# Shaping a minibinder against an MqsR family toxin

Our starting design is a 74-residue minibinder that lays a helix and the edge of a sheet against its target, a type II toxin-antitoxin system MqsR family toxin from Methylobacteriaceae. Every structure and outcome here comes from comparing computed interfaces, and none is measured.

The target: MSEKRKPAYGLERVRAWAVSPAFQVAGSALRTAAELGLSSSEMAAIIGSMQRKHFYKFVTSIHNHREWQDVCHIPSELGVLYVKFRADVVTEFVLLSFKEKGNG

The starting design: EYRLRFIYVATVKSKEDAKAATLESVRAGDRVVEEFARRNGLELGEDYEVLATLRTVPLPNNISVFIFNYILRR

Backbone model:
Amino acid sequence: MSEKRKPAYGLERVRAWAVSPAFQVAGSALRTAAELGLSSSEMAAIIGSMQRKHFYKFVTSIHNHREWQDVCHIPSELGVLYVKFRADVVTEFVLLSFKEKGNG
Amino acid sequence: EYRLRFIYVATVKSKEDAKAATLESVRAGDRVVEEFARRNGLELGEDYEVLATLRTVPLPNNISVFIFNYILRR
């Protein structure tokens, strides 16, 4: 587990996607971000400026082991954020989680 | 797959208003999606994932329009 500290997805692609019209989020991620007081554009800006050092690990979905998910811990004014995303054939990526780190 | 559009309109005079309106709009949208799923016998999170986009359009007189597009897909 700890030996797999390389992201599944290219950082530059993810950053570009986050600020593009293809940016797409899970409804739960939109809600938890809104609970933090963040707009959709603020979420996109945070993801669009993340750096390689914020990558934490990649995991597979318990529902589909071929689905690679990157987990990042991104510092912010609101504390450290748990950010998780996967690939998608239509929207390039999907933001799966956007919440305070410490909830898992 | 199912697609829903939800539109929420609020008066936004400050950054604080914008944050509150965003949260209220997301909660309202959640209720719309949940009711839709209930009416159609859809199991959100298990059989269908809920994807969303939110676009905010500022209008005159401190009005903001929050436009949600949801996709419920397997």

On the binder's first helix, L23, V26 and D30 face the target helix bearing L30, R31, A34 and E35. The binder's second strand forms backbone hydrogen bonds with target V25 and G27. Nearby, binder E49 and R73 pair with target R86 and D88, respectively.

Each step is compared with the best design so far, which we call the reference. Replacements are always in the binder.

## 1. L23I+D30K

We begin on the helix, where L23 rests against target A34 and E35, and D30 forms a salt bridge with target R31. Think of L23I+D30K as a predicted downgrade to binding. No reliable pose emerges. Lysine could repel the arginine, but we cannot separate that from the change to isoleucine.

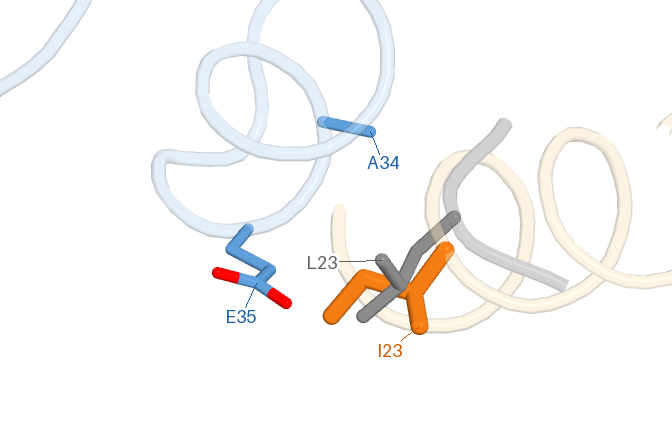
L23I beside target A34 and E35, with the old side chain gray, the new one orange and target residues blue. Each close-up shows one of several predicted models, with close polar atoms joined by dashes; a bond that most other predictions lack is treated as absent in the text.

## 2. V26L

V26 nestles among target L30, R31 and A34. Following V26L, the complex is predicted to be much less stable, and its arrangement becomes uncertain. Leucine reaches farther than valine, perhaps too far for this space.

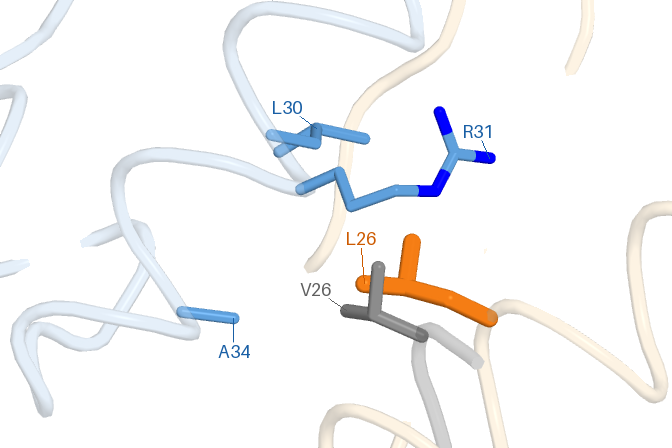
V26L with target L30, R31 and A34.

## 3. K15P

K15, in the first helix, has no lasting contact with the target. The predicted change in binding for K15P is essentially none. Proline makes no steady contact either, and the loss of binder L51's contact with target Q24 seems to cost little. We keep the reference.

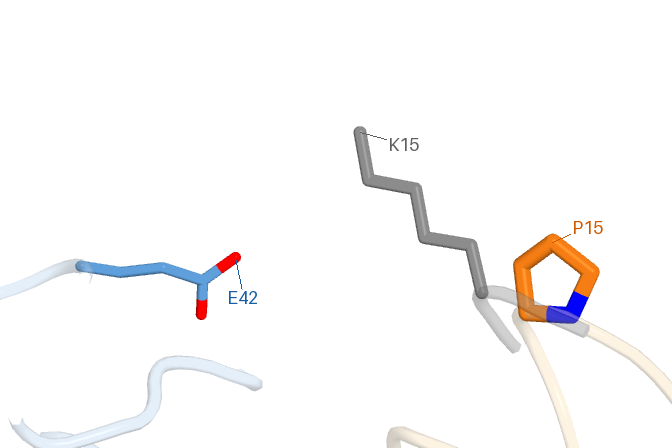
K15P with target E42.

## 4. R73W

On the third strand, R73 pairs with target D88 while lying near the like-charged target R86. The modeled complex suggests that R73W loosens binding. Its pose is unreliable, but a bulky, neutral tryptophan cannot supply the salt bridge, which may explain the loss.

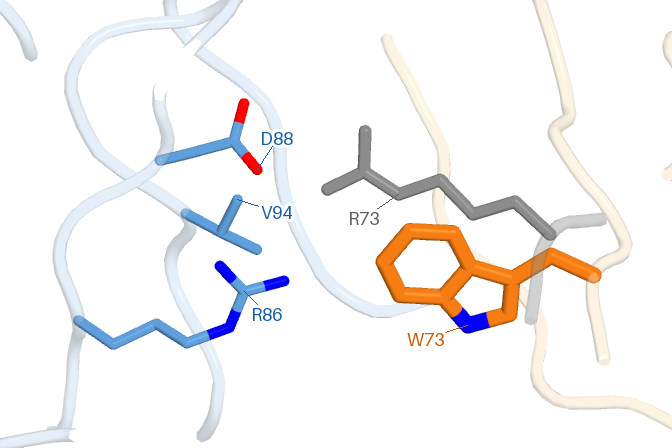
R73W with target R86, D88 and V94.

## 5. L51T+A52D

On the second strand, L51 lies against target Q24 and V94, while A52's backbone hydrogen-bonds to target Q24 and V25. Predicted affinity after L51T+A52D is sharply reduced, with no dependable placement. Threonine offers less hydrophobic surface, and aspartate brings charge to a close backbone pairing. Either could be responsible.

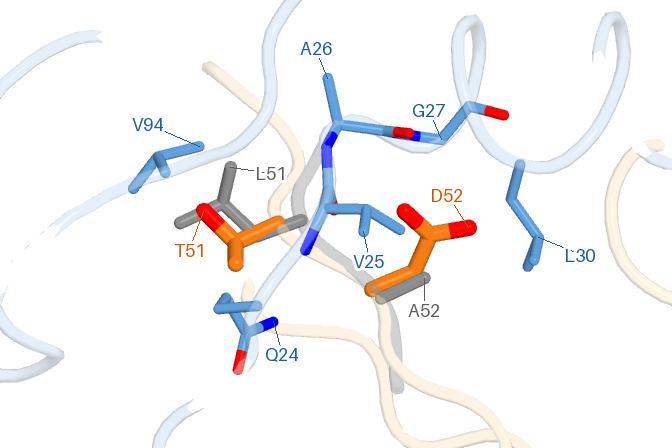
L51T+A52D laid onto the earlier design's pose, with target Q24, V25, G27 and V94.

## 6. A52N

Now only A52 changes, the residue bonded to target Q24 and V25. When introduced into this binder, A52N is predicted to impair binding. The bond to target V25 survives, but the one to Q24 goes. Binder V50 also loses its bond to target G27, and binder V26 its contact with target A34. A larger polar side chain probably disturbs the fit along this strand.

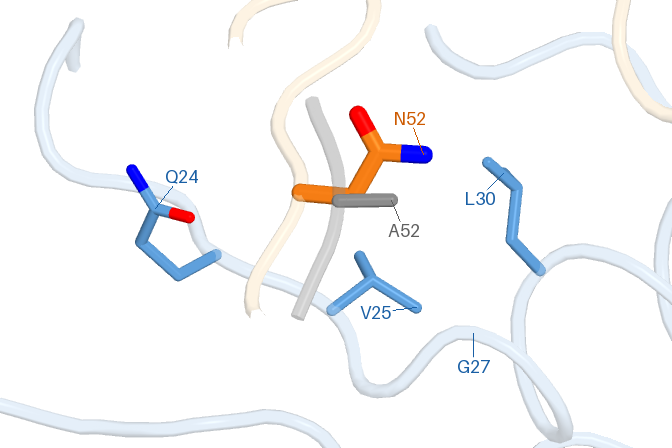
A52N with target Q24, V25, G27 and L30.

## 7. R27I+D30E

Back on the helix, R27 only grazes target E35, and D30 pairs with target R31. Think of R27I+D30E as a predicted upgrade to binding. I27 now lies against target R31, and E30 packs there too while preserving the salt bridge.

Remember that arginine has a hydrocarbon stem as well as a charged tip. This pair plausibly serves both, and it removes a nearby positive charge. We cannot divide the credit, and both replacements enter the new reference.

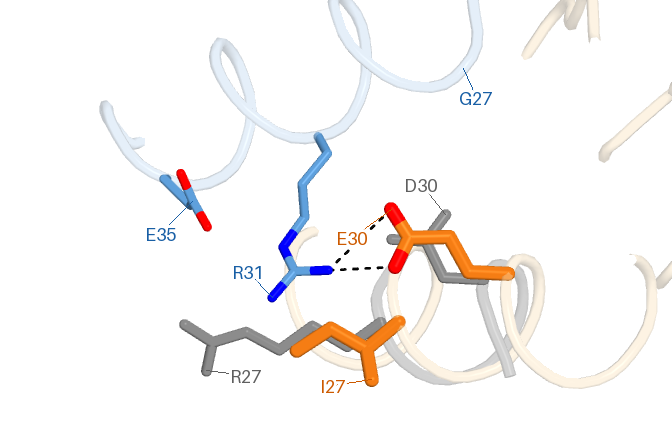
R27I+D30E with target G27, R31 and E35.

## 8. L23E

L23 still sits against target A34 and E35. Following L23E, the complex is predicted to be less stable. Glutamate keeps both contacts, and binder T22 gains one with target A34. The likely trouble is chemical: an acid now faces another acid and a nonpolar alanine.

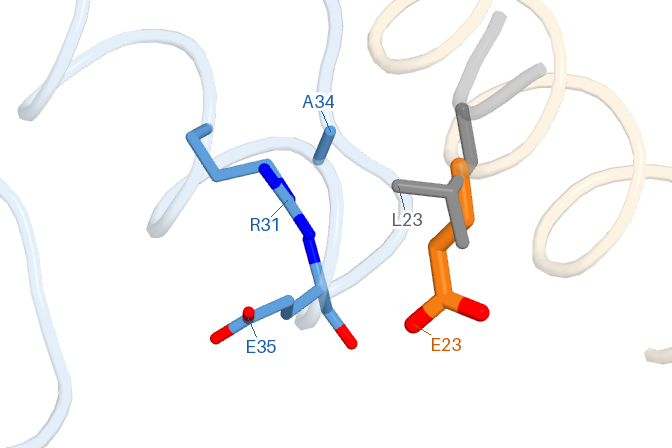
L23E with target R31, A34 and E35.

## 9. V32G

V32 belongs to the first helix and makes no steady target contact. For V32G, the computed change in binding is a decrease. Glycine makes none either, so contacts do not explain this. Its flexibility may weaken the helix that presents the binding residues.

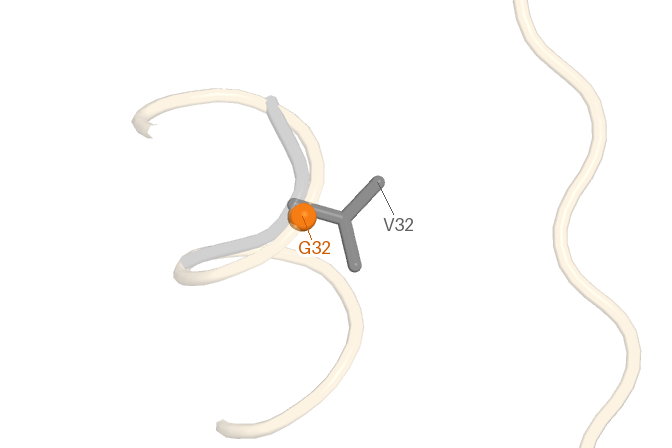
V32G, with no target residue close enough to be drawn.

## 10. I71S

I71, on the third strand, just brushes target Q24. The modeled complex suggests that I71S leaves binding about the same. Serine brushes the same residue, so this marginal contact seems to need little hydrophobic bulk. The reference stays.

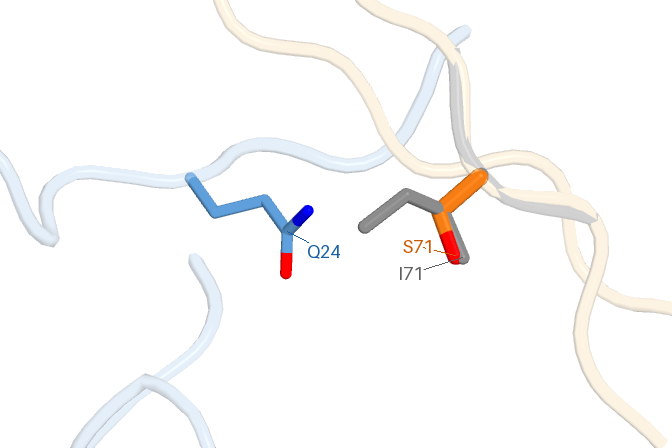
I71S with target Q24.

## 11. V26I

We return to V26, between target L30, R31 and A34. Predicted affinity after V26I is greatly reduced. Isoleucine still touches target L30 and R31 but loses A34. It keeps valine's branching and adds just one carbon, so, together with leucine, it points to a tight size limit.

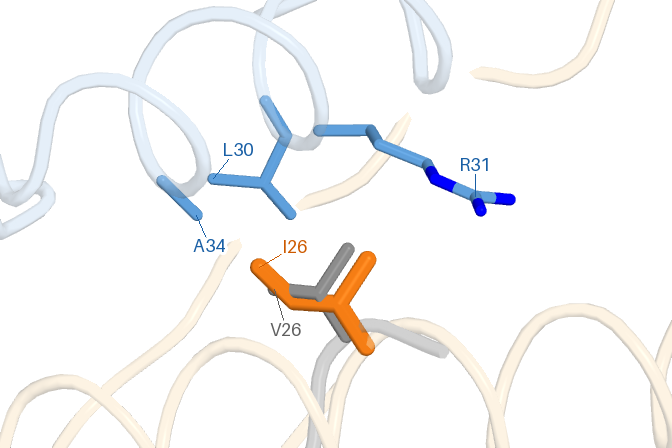
V26I with target L30, R31 and A34.

## 12. I27P

I27 lies along target R31. In this binder, I27P is predicted to impair binding severely. Proline holds no steady contact, and others rearrange: binder L51 leaves target Q24, binder L54 shifts from target S40 to S39, and binder T22 meets target A34. Lacking a backbone hydrogen to donate, proline probably distorts the helix at the heart of the interface.

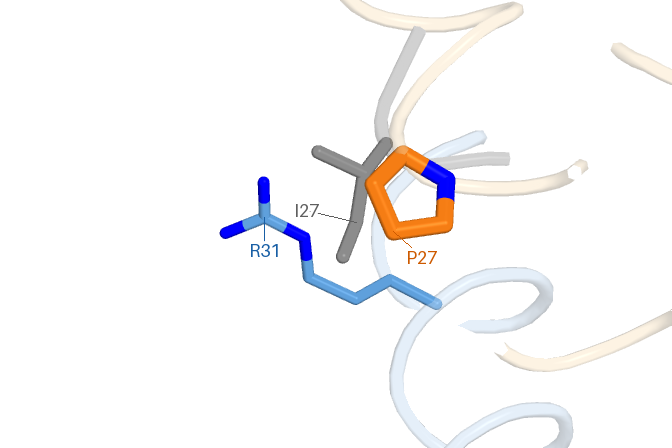
I27P with target R31.

## 13. V26R+L51T

V26 touches target L30, R31 and A34, and L51 touches target Q24 and V94. Think of V26R+L51T as a major predicted downgrade, with no trustworthy pose. A long, positive side chain beside target R31 would fit poorly with the size limit we inferred. Threonine's share remains unknown.

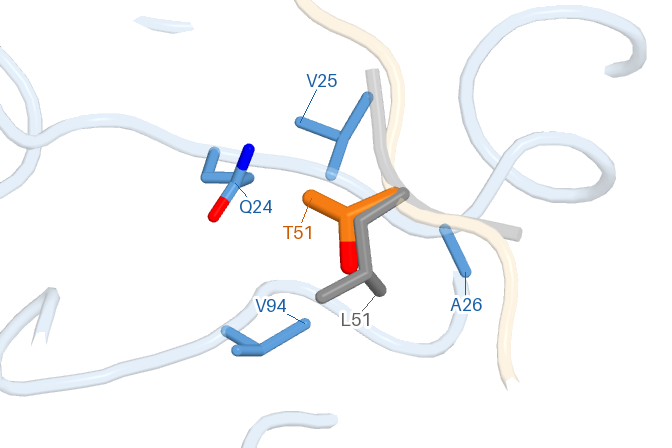
L51T laid onto the earlier design's pose, with target Q24, V25, A26 and V94.

## 14. E49R+R73H

E49 forms a salt bridge with target R86, and R73 with target D88. Following E49R+R73H, the complex is expected to be less stable. R49 now brings a positive charge near target R86, while H73 makes no lasting contact. Losing both bridges is the likely cause, though their separate costs are unknown.

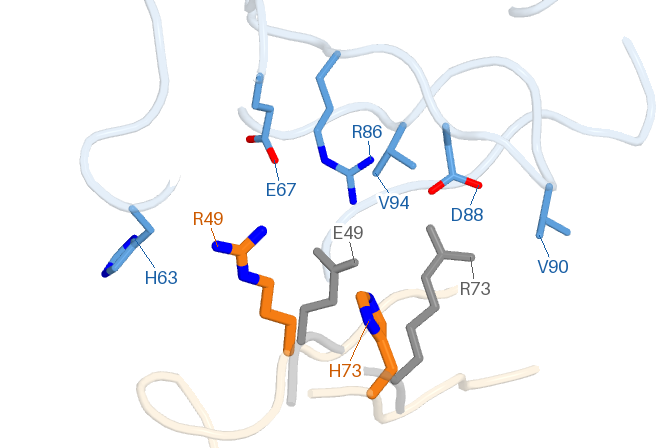
E49R+R73H with target R86, D88 and neighboring residues.

## 15. K19T+L51E

K19, on the helix, rests on target G37, and L51 covers target Q24 and V94. The computed change in binding for K19T+L51E is a large decrease, and the binder's position is uncertain. Charge against target V94 could be costly, as could shortening the lysine. Every polar replacement of L51 so far has had a companion, so the case against them is circumstantial.

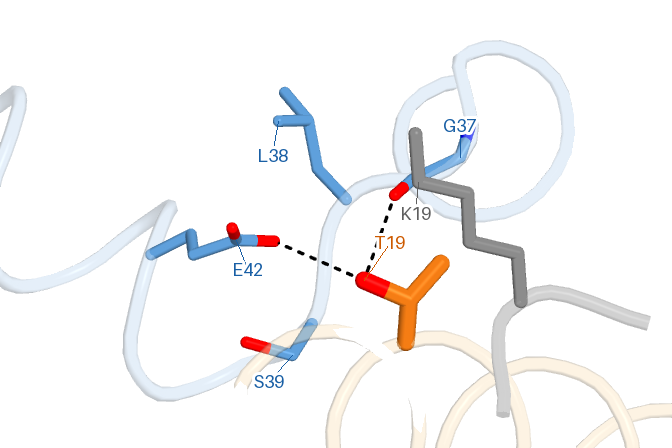
K19T with target G37, L38, S39 and E42.

## 16. L54Q

Farther along the second strand, L54 contacts target L30 and S40. The modeled complex suggests that L54Q tightens binding. Glutamine retains only the contact with target S40. A polar amide may suit the serine's surroundings better, although no new hydrogen bond appears to confirm that. We carry L54Q forward into the reference.

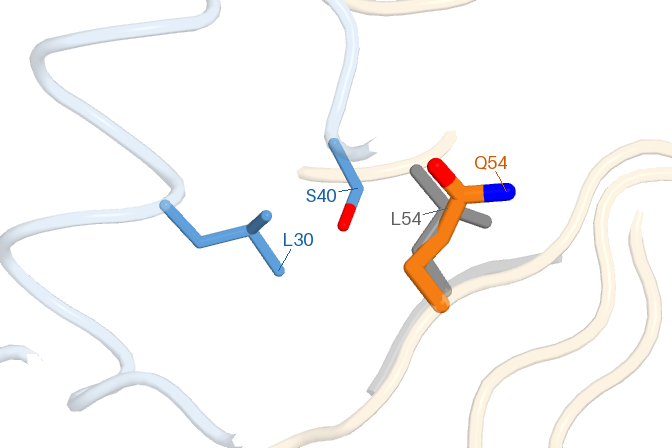
L54Q with target L30 and S40.

## 17. R55K

Next door, R55 has no consistent target contact. Predicted affinity after R55K is essentially unchanged. Lysine keeps the charge and likewise stays clear of the target, presumably leaving the interface undisturbed. The reference stands.

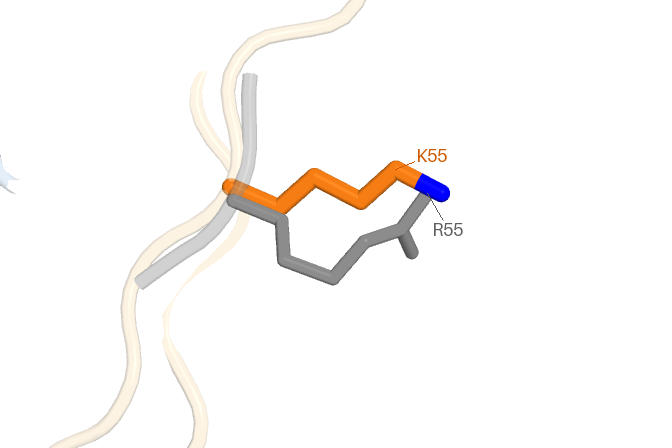
R55K, with no target residue near enough to be drawn.

## 18. K19M+Q54M

K19 touches target G37, and Q54 touches target S40. Introduced together, K19M+Q54M are predicted to impair binding. M19 keeps its contact, while M54 reaches target L30, S39 and S40. Notice that broader contact need not help. The result fits a polar preference at position 54, but losing lysine's charge could also matter.

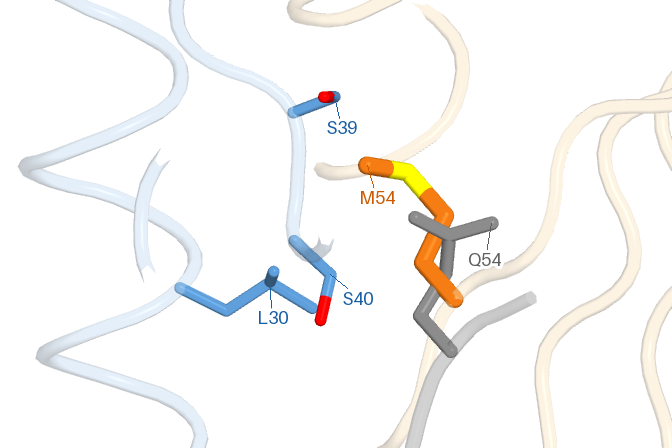
Q54M with target L30, S39 and S40.

## 19. E30K+E49D

E30 packs against target R31 and pairs with its charge, while E49 pairs with target R86. Think of E30K+E49D as a predicted downgrade to binding. K30 hardly reaches target R31, and D49 has no steady contact. Both bridges vanish, probably one through reversed charge and the other through insufficient length.

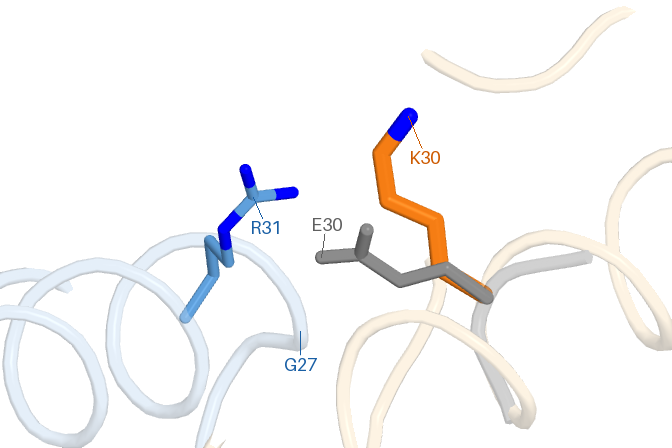
E30K with target G27 and R31.

## What this target wants from a binder

The best design carries R27I+D30E+L54Q. It is predicted to bind far better than the start, with a confidently modeled interface.

Its sequence: EYRLRFIYVATVKSKEDAKAATLESVIAGERVVEEFARRNGLELGEDYEVLATQRTVPLPNNISVFIFNYILRR

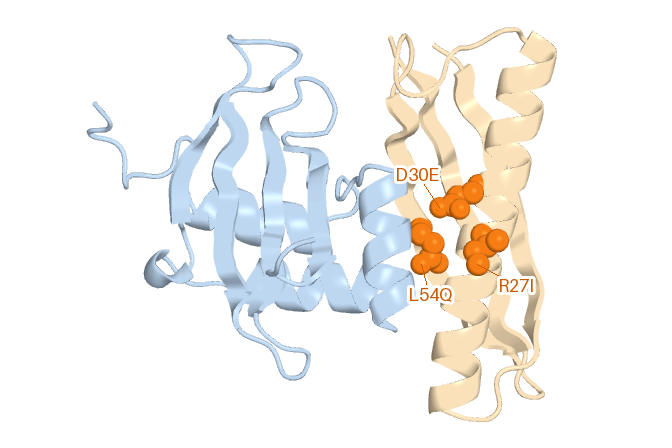
The whole final complex, with the target pale blue, the binder pale orange and side chains that differ from the start as orange spheres.

On the binder's helix, the predictions favor valine at 26, fitted among target L30, R31 and A34, where even isoleucine seems too large. They favor leucine at 23 against target A34 and E35, and the combination of isoleucine at 27 and glutamate at 30 around target R31.

On the sheet, they favor a small alanine at 52, preserving the backbone pairing with target V25 and G27, and polar glutamine at 54 beside target S40. Arginine at 73 suits target D88. Leucine at 51 against target V94 and glutamate at 49 reaching target R86 also look worth keeping, though neither was changed alone. Positions 15, 55 and 71 tolerate the replacements tried.

Finally, the predictions argue against extra bulk at 26 or 52, like charges facing each other across the interface, and proline or glycine in the helix at 27 and 32, respectively. What they favor is a close fit with matching chemistry, even where that means fewer contacts.